The target is cellulose synthase from Acetobacteraceae.

Target sequence: MSLFLREFASGFDEQVGQDARNRFLRTVGANMAARLALPRCDTVEELELEINALLSLIGWGQAGLTLDRDRQCLQVRHRGLPRIGALGAPAGYWLAACLAGMYETWIGRQPGAQNDCVMTWRPDQDCPDGTIVLDYGAVQK

Starting binder sequence: MSAAERRRYDLRLLRRLIRRFRRAGDPDEVLLREAIAHARERAAESGDPEFEEVVRELEEILRQ

A model of the two together, with the target as the first chain:
């Protein structure tokens, strides 16, 4: 990871704070996903394959998608998101909000997607093997 | 996952990208050049001629 990127991320957080950084990064992720639009996918397996083809293009790792019917969400297990030092939450995953914006846009634009679903993640999660877990589902009340 | 399984998976992903670019009437040149760079890196790492073929296919799309 370049020195420039570490100093940029640190300086950005210092100037605007983590909440504003996350809002900005979600927008960046949505725009990236719009540029890298998915085809219509009929299964979770097909969706995962298409997403992984696009992630490989930008070098941002790979996704495992699991439909969790008990929690009524689509769980994304993302491995290999570029780390930026110890910055962000979870530590090193300064870019996590960008992932959230990307997945929210990709999944939300599939035919039949529910209108009120968002992508969220736990900022305090332990990331074993460099895997960050995100959930796509209805906003919790 | 074995090295052979990883290679087959990577090829599968690159083949999906080729299909995407071929179906586009006006593919994004920046993304196509990034796919070419990615495929070249895979070819250099493995020495597998299938990755070199993927590179040639992507380059042909760029020339169109």
């Amino acid at each position: 990871m370049s020195l420039f990127l570490r100093e940029f991320a640190s300086g950005f957080d210092e100037q605007v704070g983590q909440d504003a950084r996350n809002r900005f990064l979600r927008t960046v992720g949505a725009n990236m996903a719009a540029r890298l639009a998915l085809p219509r996918c009929d299964t979770v397996e097909e969706l995962e394959l298409e997403i992984n083809a696009l992630l490989s293009l930008i070098g941002w790792g790979q996704a495992g998608l699991t439909l969790d019917r008990d929690r009524q969400c689509l769980q994304v297990r993302h491995r290999g998101l570029p780390r930026i030092g110890a910055l962000g939450a979870p530590a090193g995953y300064w870019l996590a909000a960008c992932l959230a914006g990307m997945y929210e846009t990709w999944i939300g634009r599939q035919p039949g997607a529910q209108n009120d679903c968002v992508m969220t993640w736990r900022p305090d999660q332990d990331c074993p093997d460099g895997t960050i877990v995100l959930d796509y589902g209805a906003v919790q009340k | 996952m074995s090295a052979a399984e990883r290679r087959r998976y990577d090829l599968r992903l690159l083949r999906r990208l080729i299909r995407r670019f071929r179906r586009a009437g006006d593919p994004d040149e920046v993304l196509l050049r990034e796919a070419i760079a990615h495929a070249r890196e895979r070819a250099a790492e493995s020495g597998d001629p299938e990755f070199e073929e993927v590179v040639r296919e992507l380059e042909e799309i760029l020339r169109q």

All structures and binding effects here are computed predictions, not laboratory measurements.

## Mutant 1: position 20

With R to Y at position 20, the binder is predicted to bind much more tightly. In the binder's first helix, R20 rests against target L36 and L54 and hydrogen-bonds to the backbone of target A37. Tyrosine keeps both leucine contacts and bonds to the backbone of target R35 instead. Binder L17 also reaches target L54, and binder R23 meets target P39. An aromatic ring probably suits the leucine patch better than a flexible, charged chain. This mutant becomes the running best.

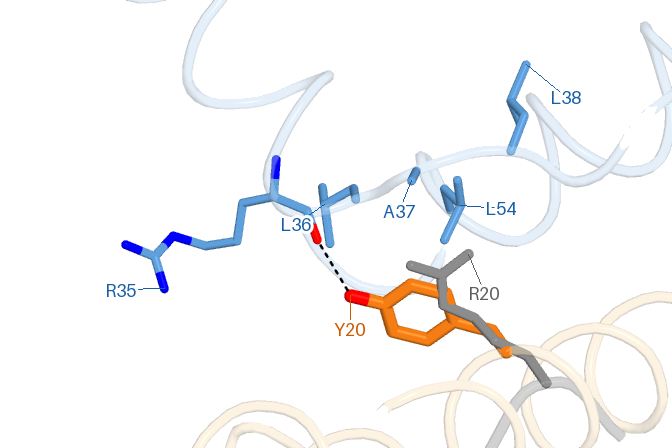
R to Y at position 20 near target R35, L36, A37 and L54, with the old side chain gray, the new one orange and target residues blue. Each close-up shows one of several predicted models, with close polar atoms joined by dashes; the text counts only contacts that most of the models share.

## Mutant 2: position 13

Next we model L to K at position 13, and it appears to enhance binding. This first-helix leucine touches target L49, N52 and A53. Lysine keeps the last two, while binder R16 gains a salt bridge to target E46. Lysine's hydrocarbon stem may preserve packing while its charged tip suits the partly polar surroundings. The mutation carries forward.

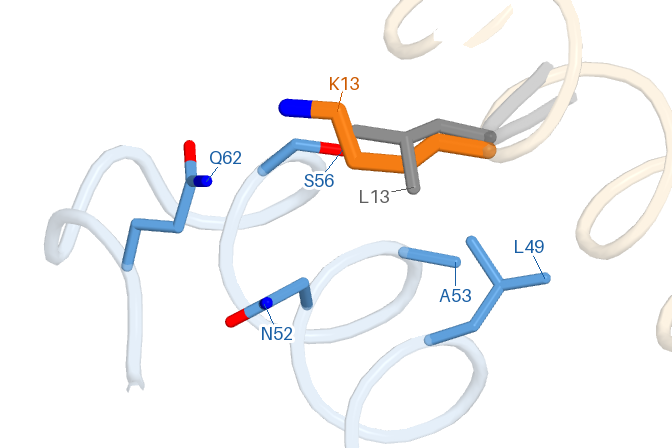
L to K at position 13, beside target L49, N52 and A53.

## Mutant 3: position 38

Carrying H to Q at position 38, the binder forms a stronger predicted interaction than the running best. Both side chains reach from the second helix to hydrogen-bond with the backbone of target S56, so the gain may lie elsewhere. Binder K13 now bonds to target S56, binder R23 bonds to the backbone of target A37, and binder E34 leans on target L57. We keep this mutation too.

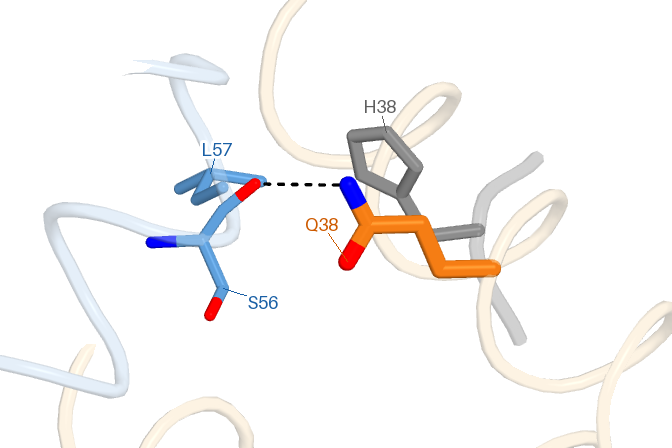
H to Q at position 38, beside target S56 and L57.

## Mutant 4: position 16

For R to Y at position 16, the predicted change in binding is a large decrease. Binder R16, in the first helix, forms salt bridges with target E46 and E50 and lies against L49 and E50. Tyrosine retains only the E50 packing, and binder K13 and R23 lose their hydrogen bonds. The two glutamates likely need a positive partner.

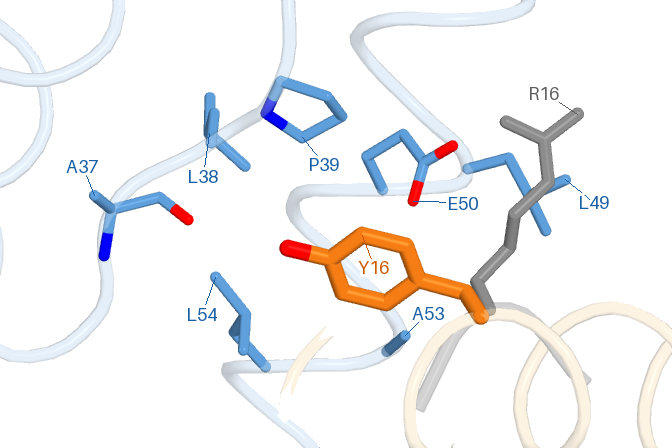
R to Y at position 16, near target L49 and E50.

## Mutant 5: position 20

If we introduce Y to V at position 20, we see much looser predicted binding. Valine touches target L54 but gives up tyrosine's contact with target L36 and its backbone bond to R35. Binder R23 loses its backbone bond too. Although binder L31 picks up target L36, valine seems too short to replace the ring.

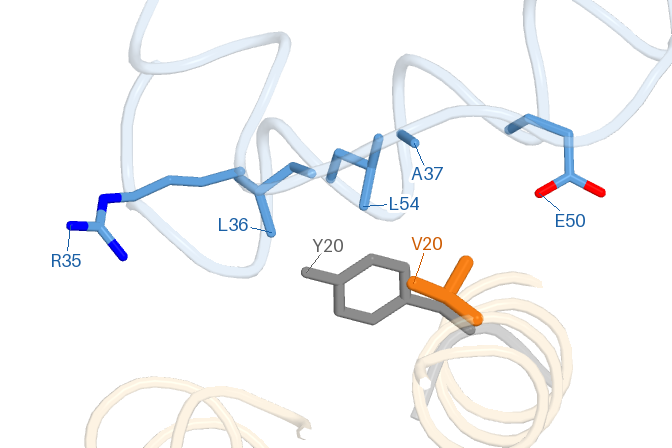
Y to V at position 20, near target R35, L36 and L54.

## Mutant 6: position 31

With L to V at position 31, the binder is expected to bind far less tightly. Either residue contacts target L57 from the second helix, but the mutant loses hydrogen bonds from binder K13 to target S56 and from binder R23 to target A37. Valine is shorter and less comfortable in helices, so it may shift how the binder sits.

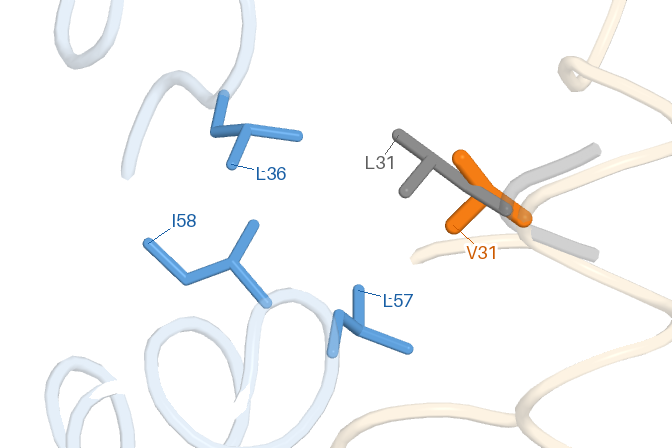
L to V at position 31, near target L36, L57 and I58.

## Mutant 7: position 12

Here we model R to E at position 12, and it appears to leave binding about the same. Both side chains lie against target L49 from the first helix. Tolerance of a charge reversal suggests that the stem matters more here than the tip. The running best keeps R12.

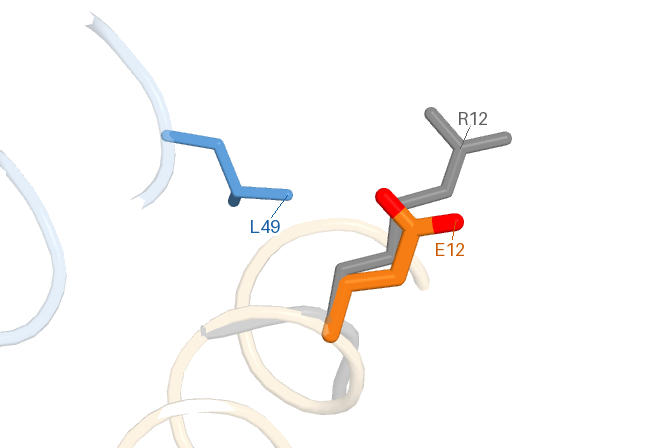
R to E at position 12, beside target L49.

## Mutant 8: position 20

Carrying Y to W at position 20, the binder roughly matches the running best in predicted strength. Tryptophan covers target L36 and L54 as tyrosine does, and its backbone hydrogen bond goes to target A37 instead of R35. Either large ring with a hydrogen-bond donor seems to serve. Tyrosine stays.

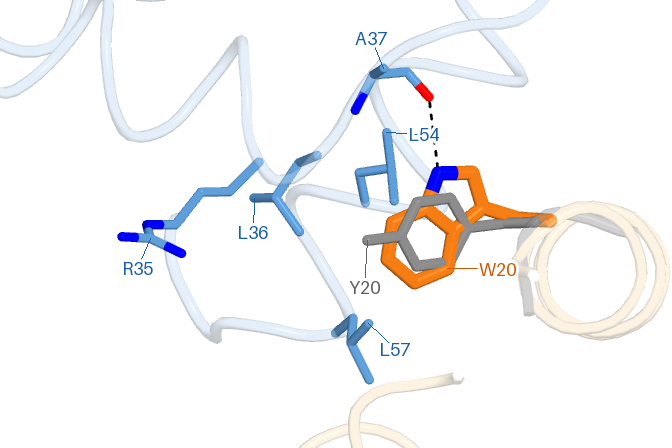
Y to W at position 20, near target R35, L36, A37 and L54.

## Mutant 9: position 13

For K to R at position 13, the computed effect is a sharp drop in binding. Arginine keeps the contact with target A53 and the bond to S56, but packs against S56 instead of N52. Binder R16 gains target A53 but loses its E46 salt bridge, binder Y9 loses its bond to target N52, and binder R12 leaves target L49. The charge is unchanged, so the broader tip probably unsettles these neighbors.

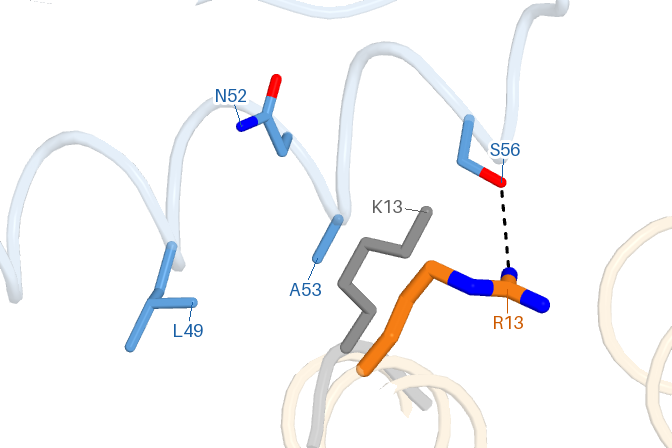
K to R at position 13, near target N52, A53 and S56.

## Mutant 10: position 35

If we introduce A to Q at position 35, predicted binding loosens. This second-helix alanine only grazes target L57. Glutamine makes fuller contact, but binder E34 loses its hold on that leucine, and binder K13 and Q38 lose their bonds to target S56. The added bulk may crowd out more than it contributes.

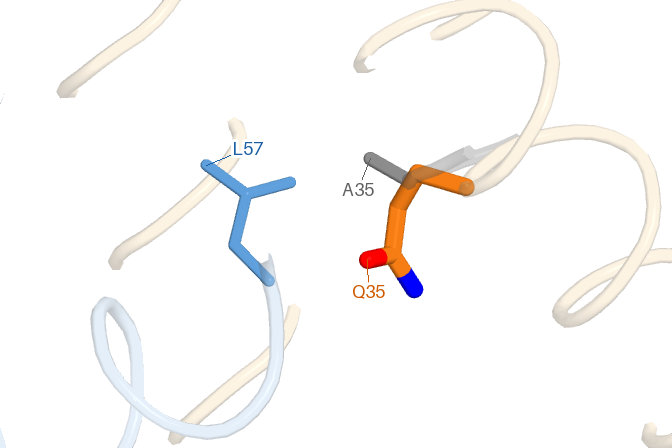
A to Q at position 35, beside target L57.

## Mutant 11: position 31

With L to F at position 31, the binder is predicted to bind about as tightly. Leucine touches only target L57, whereas phenylalanine also reaches L36 and I58. Meanwhile binder K13 loses its bond to target S56, and binder L17 leaves target L54. The gains and losses plausibly cancel, and the running best retains leucine.

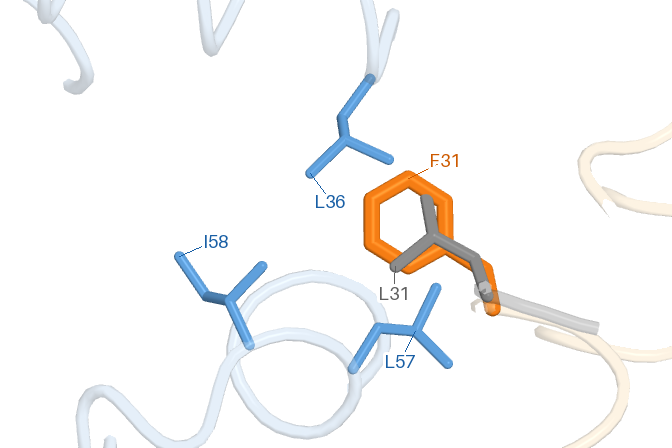
L to F at position 31, near target L36, L57 and I58.

## Mutant 12: position 13

When we model K to F at position 13, it appears to impair binding severely. Phenylalanine still lies against target N52 and A53, but its ring cannot hydrogen-bond to S56. Binder Y9 switches its bond from target N52 to Q62, and binder Y9 and R12 both leave target L49. New contacts from binder R16 and Y20 apparently cannot compensate.

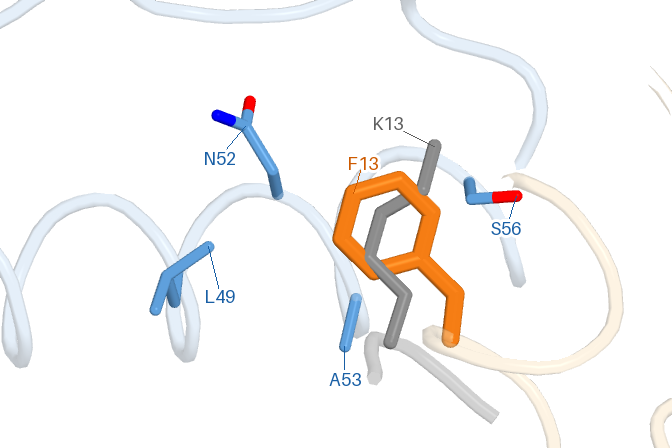
K to F at position 13, near target L49, N52, A53 and S56.

## Mutant 13: position 13

Carrying K to S at position 13, the binder forms a far weaker predicted interaction than the running best. Serine merely brushes target A53 and S56, and binder Y9, R12 and L17 each lose a contact, though binder R16 gains target A53. Polarity without lysine's reach seems insufficient.

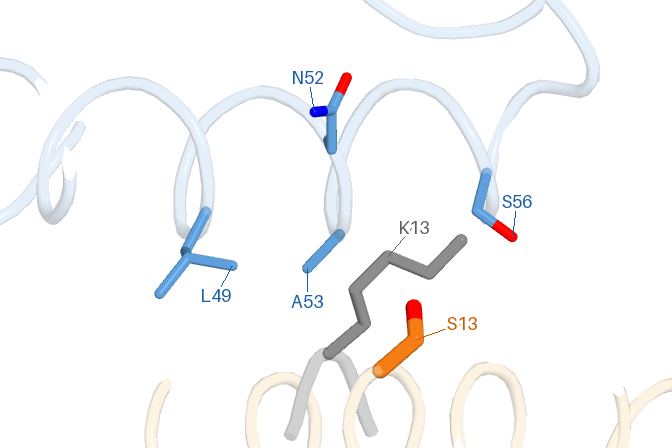
K to S at position 13, near target N52, A53 and S56.

## Mutant 14: position 21

For F to I at position 21, the prediction is a large loss of binding. The first-helix phenylalanine rests on target L57, which isoleucine hardly reaches. Other contacts rearrange: binder Y20 gains a bond to target E50, for example, while binder K13 loses its bond to target S56 and binder R16 its bridge to target E46. The ring may help seat the whole helix.

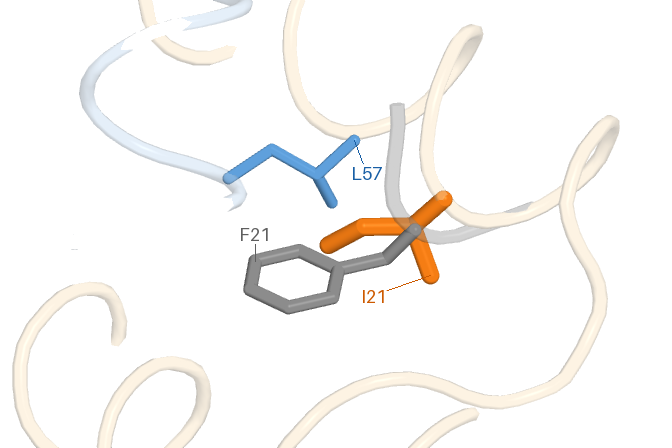
F to I at position 21 beside target L57, with the old binder overlaid on the new pose.

## Mutant 15: position 13

If we introduce K to V at position 13, we can expect much looser binding. Valine keeps target A53 but loses the N52 contact and the S56 bond. Binder Q38 gains packing against target S56, while binder L17 leaves target L54. A short, nonpolar branch probably cannot span this site as lysine does.

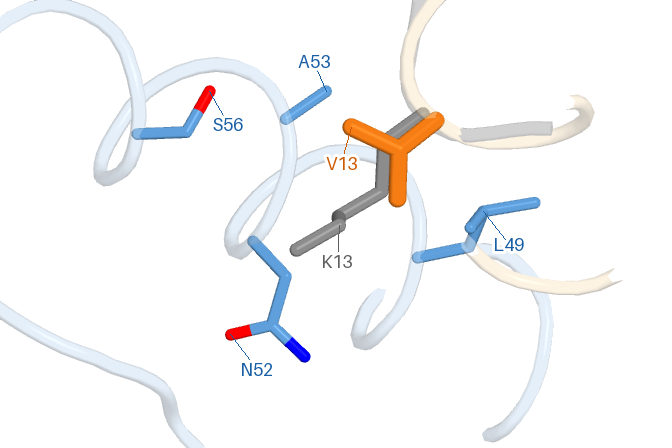
K to V at position 13, near target N52, A53 and S56.

## Mutant 16: position 16

With R to M at position 16, the binder is predicted to bind much less tightly. Methionine preserves the packing against target L49 and E50 but forms neither salt bridge, and binder K13 loses its bond to target S56. As with tyrosine here, the missing positive charge is the likely problem.

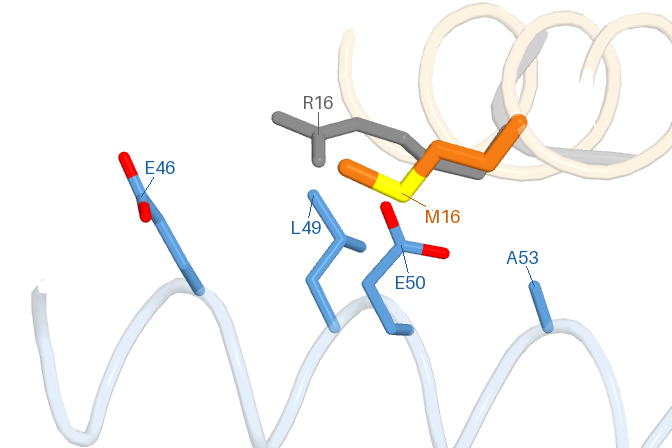
R to M at position 16, near target E46, L49 and E50.

## Mutant 17: position 38

Modeling Q to P at position 38 suggests that it impairs binding. Glutamine's bond to the backbone of target S56 disappears, and proline makes no lasting contact. Binder K13 also loses its bond to target S56, and binder E34 leaves target L57. Lacking a backbone NH, proline may additionally distort the second helix.

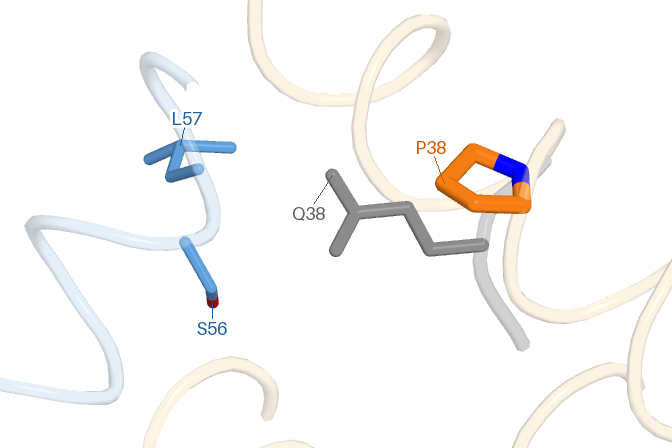
Q to P at position 38, near target S56 and L57.

## Mutant 18: position 20

Carrying Y to I at position 20, the binder has a much weaker computed interaction than the running best. Like valine, isoleucine keeps target L54 but loses L36 and the R35 backbone bond. Again binder L31 picks up target L36 and binder R23 loses its bond. Hydrophobicity alone seems inadequate here.

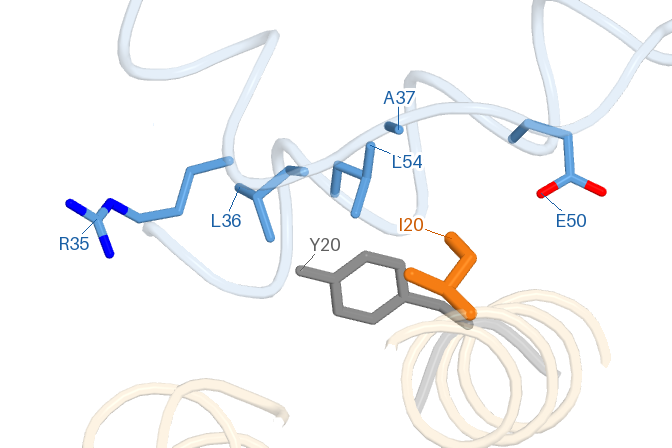
Y to I at position 20, near target R35, L36 and L54.

## Mutant 19: position 38

For Q to W at position 38, predicted binding shows essentially no change. Tryptophan trades glutamine's backbone bond to target S56 for packing against that residue. Binder Y9 gains packing with target N52, while binder E34 leaves target L57. The exchange looks even, so glutamine stays.

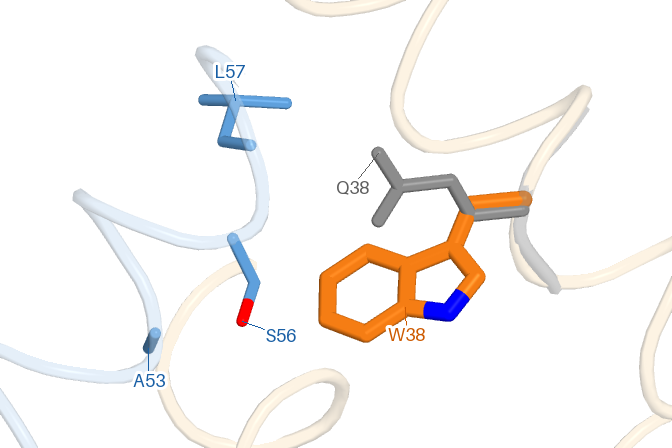
Q to W at position 38, near target A53, S56 and L57.

## What this target wants

The best design overall is mutant 3, combining R to Y at position 20, L to K at position 13 and H to Q at position 38. It is predicted to bind far better than the starting binder, with a confidently modeled interface.

Final binder sequence: MSAAERRRYDLRKLRRLIRYFRRAGDPDEVLLREAIAQARERAAESGDPEFEEVVRELEEILRQ

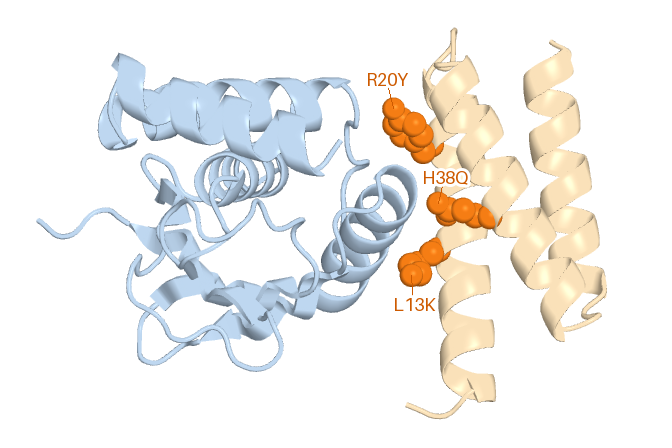
The whole final complex, with the target pale blue, the binder pale orange and the mutated side chains as orange spheres.

On the binder's first helix, the predictions favor a hydrogen-bonding aromatic, Y or W, at position 20 to cover target L36 and L54 and reach the nearby backbone. They favor arginine at 16 opposite target E46 and E50, and phenylalanine at 21 against target L57. At 13, long, slender lysine beats every alternative tried beside target N52, A53 and S56. Binder Y9, L17 and R23 add contacts but remain untested.

On the second helix, the predictions favor a sizable hydrophobic residue, L or F, at 31, small alanine over glutamine at 35, and Q or W at 38 to engage target S56.

They argue against short, branched side chains at binder positions 13, 20, 21 and 31, neutral replacements at 16, and proline at 38. Charge seems to matter locally: position 12 tolerates a reversal, while at 13 even a swap that preserves charge is costly.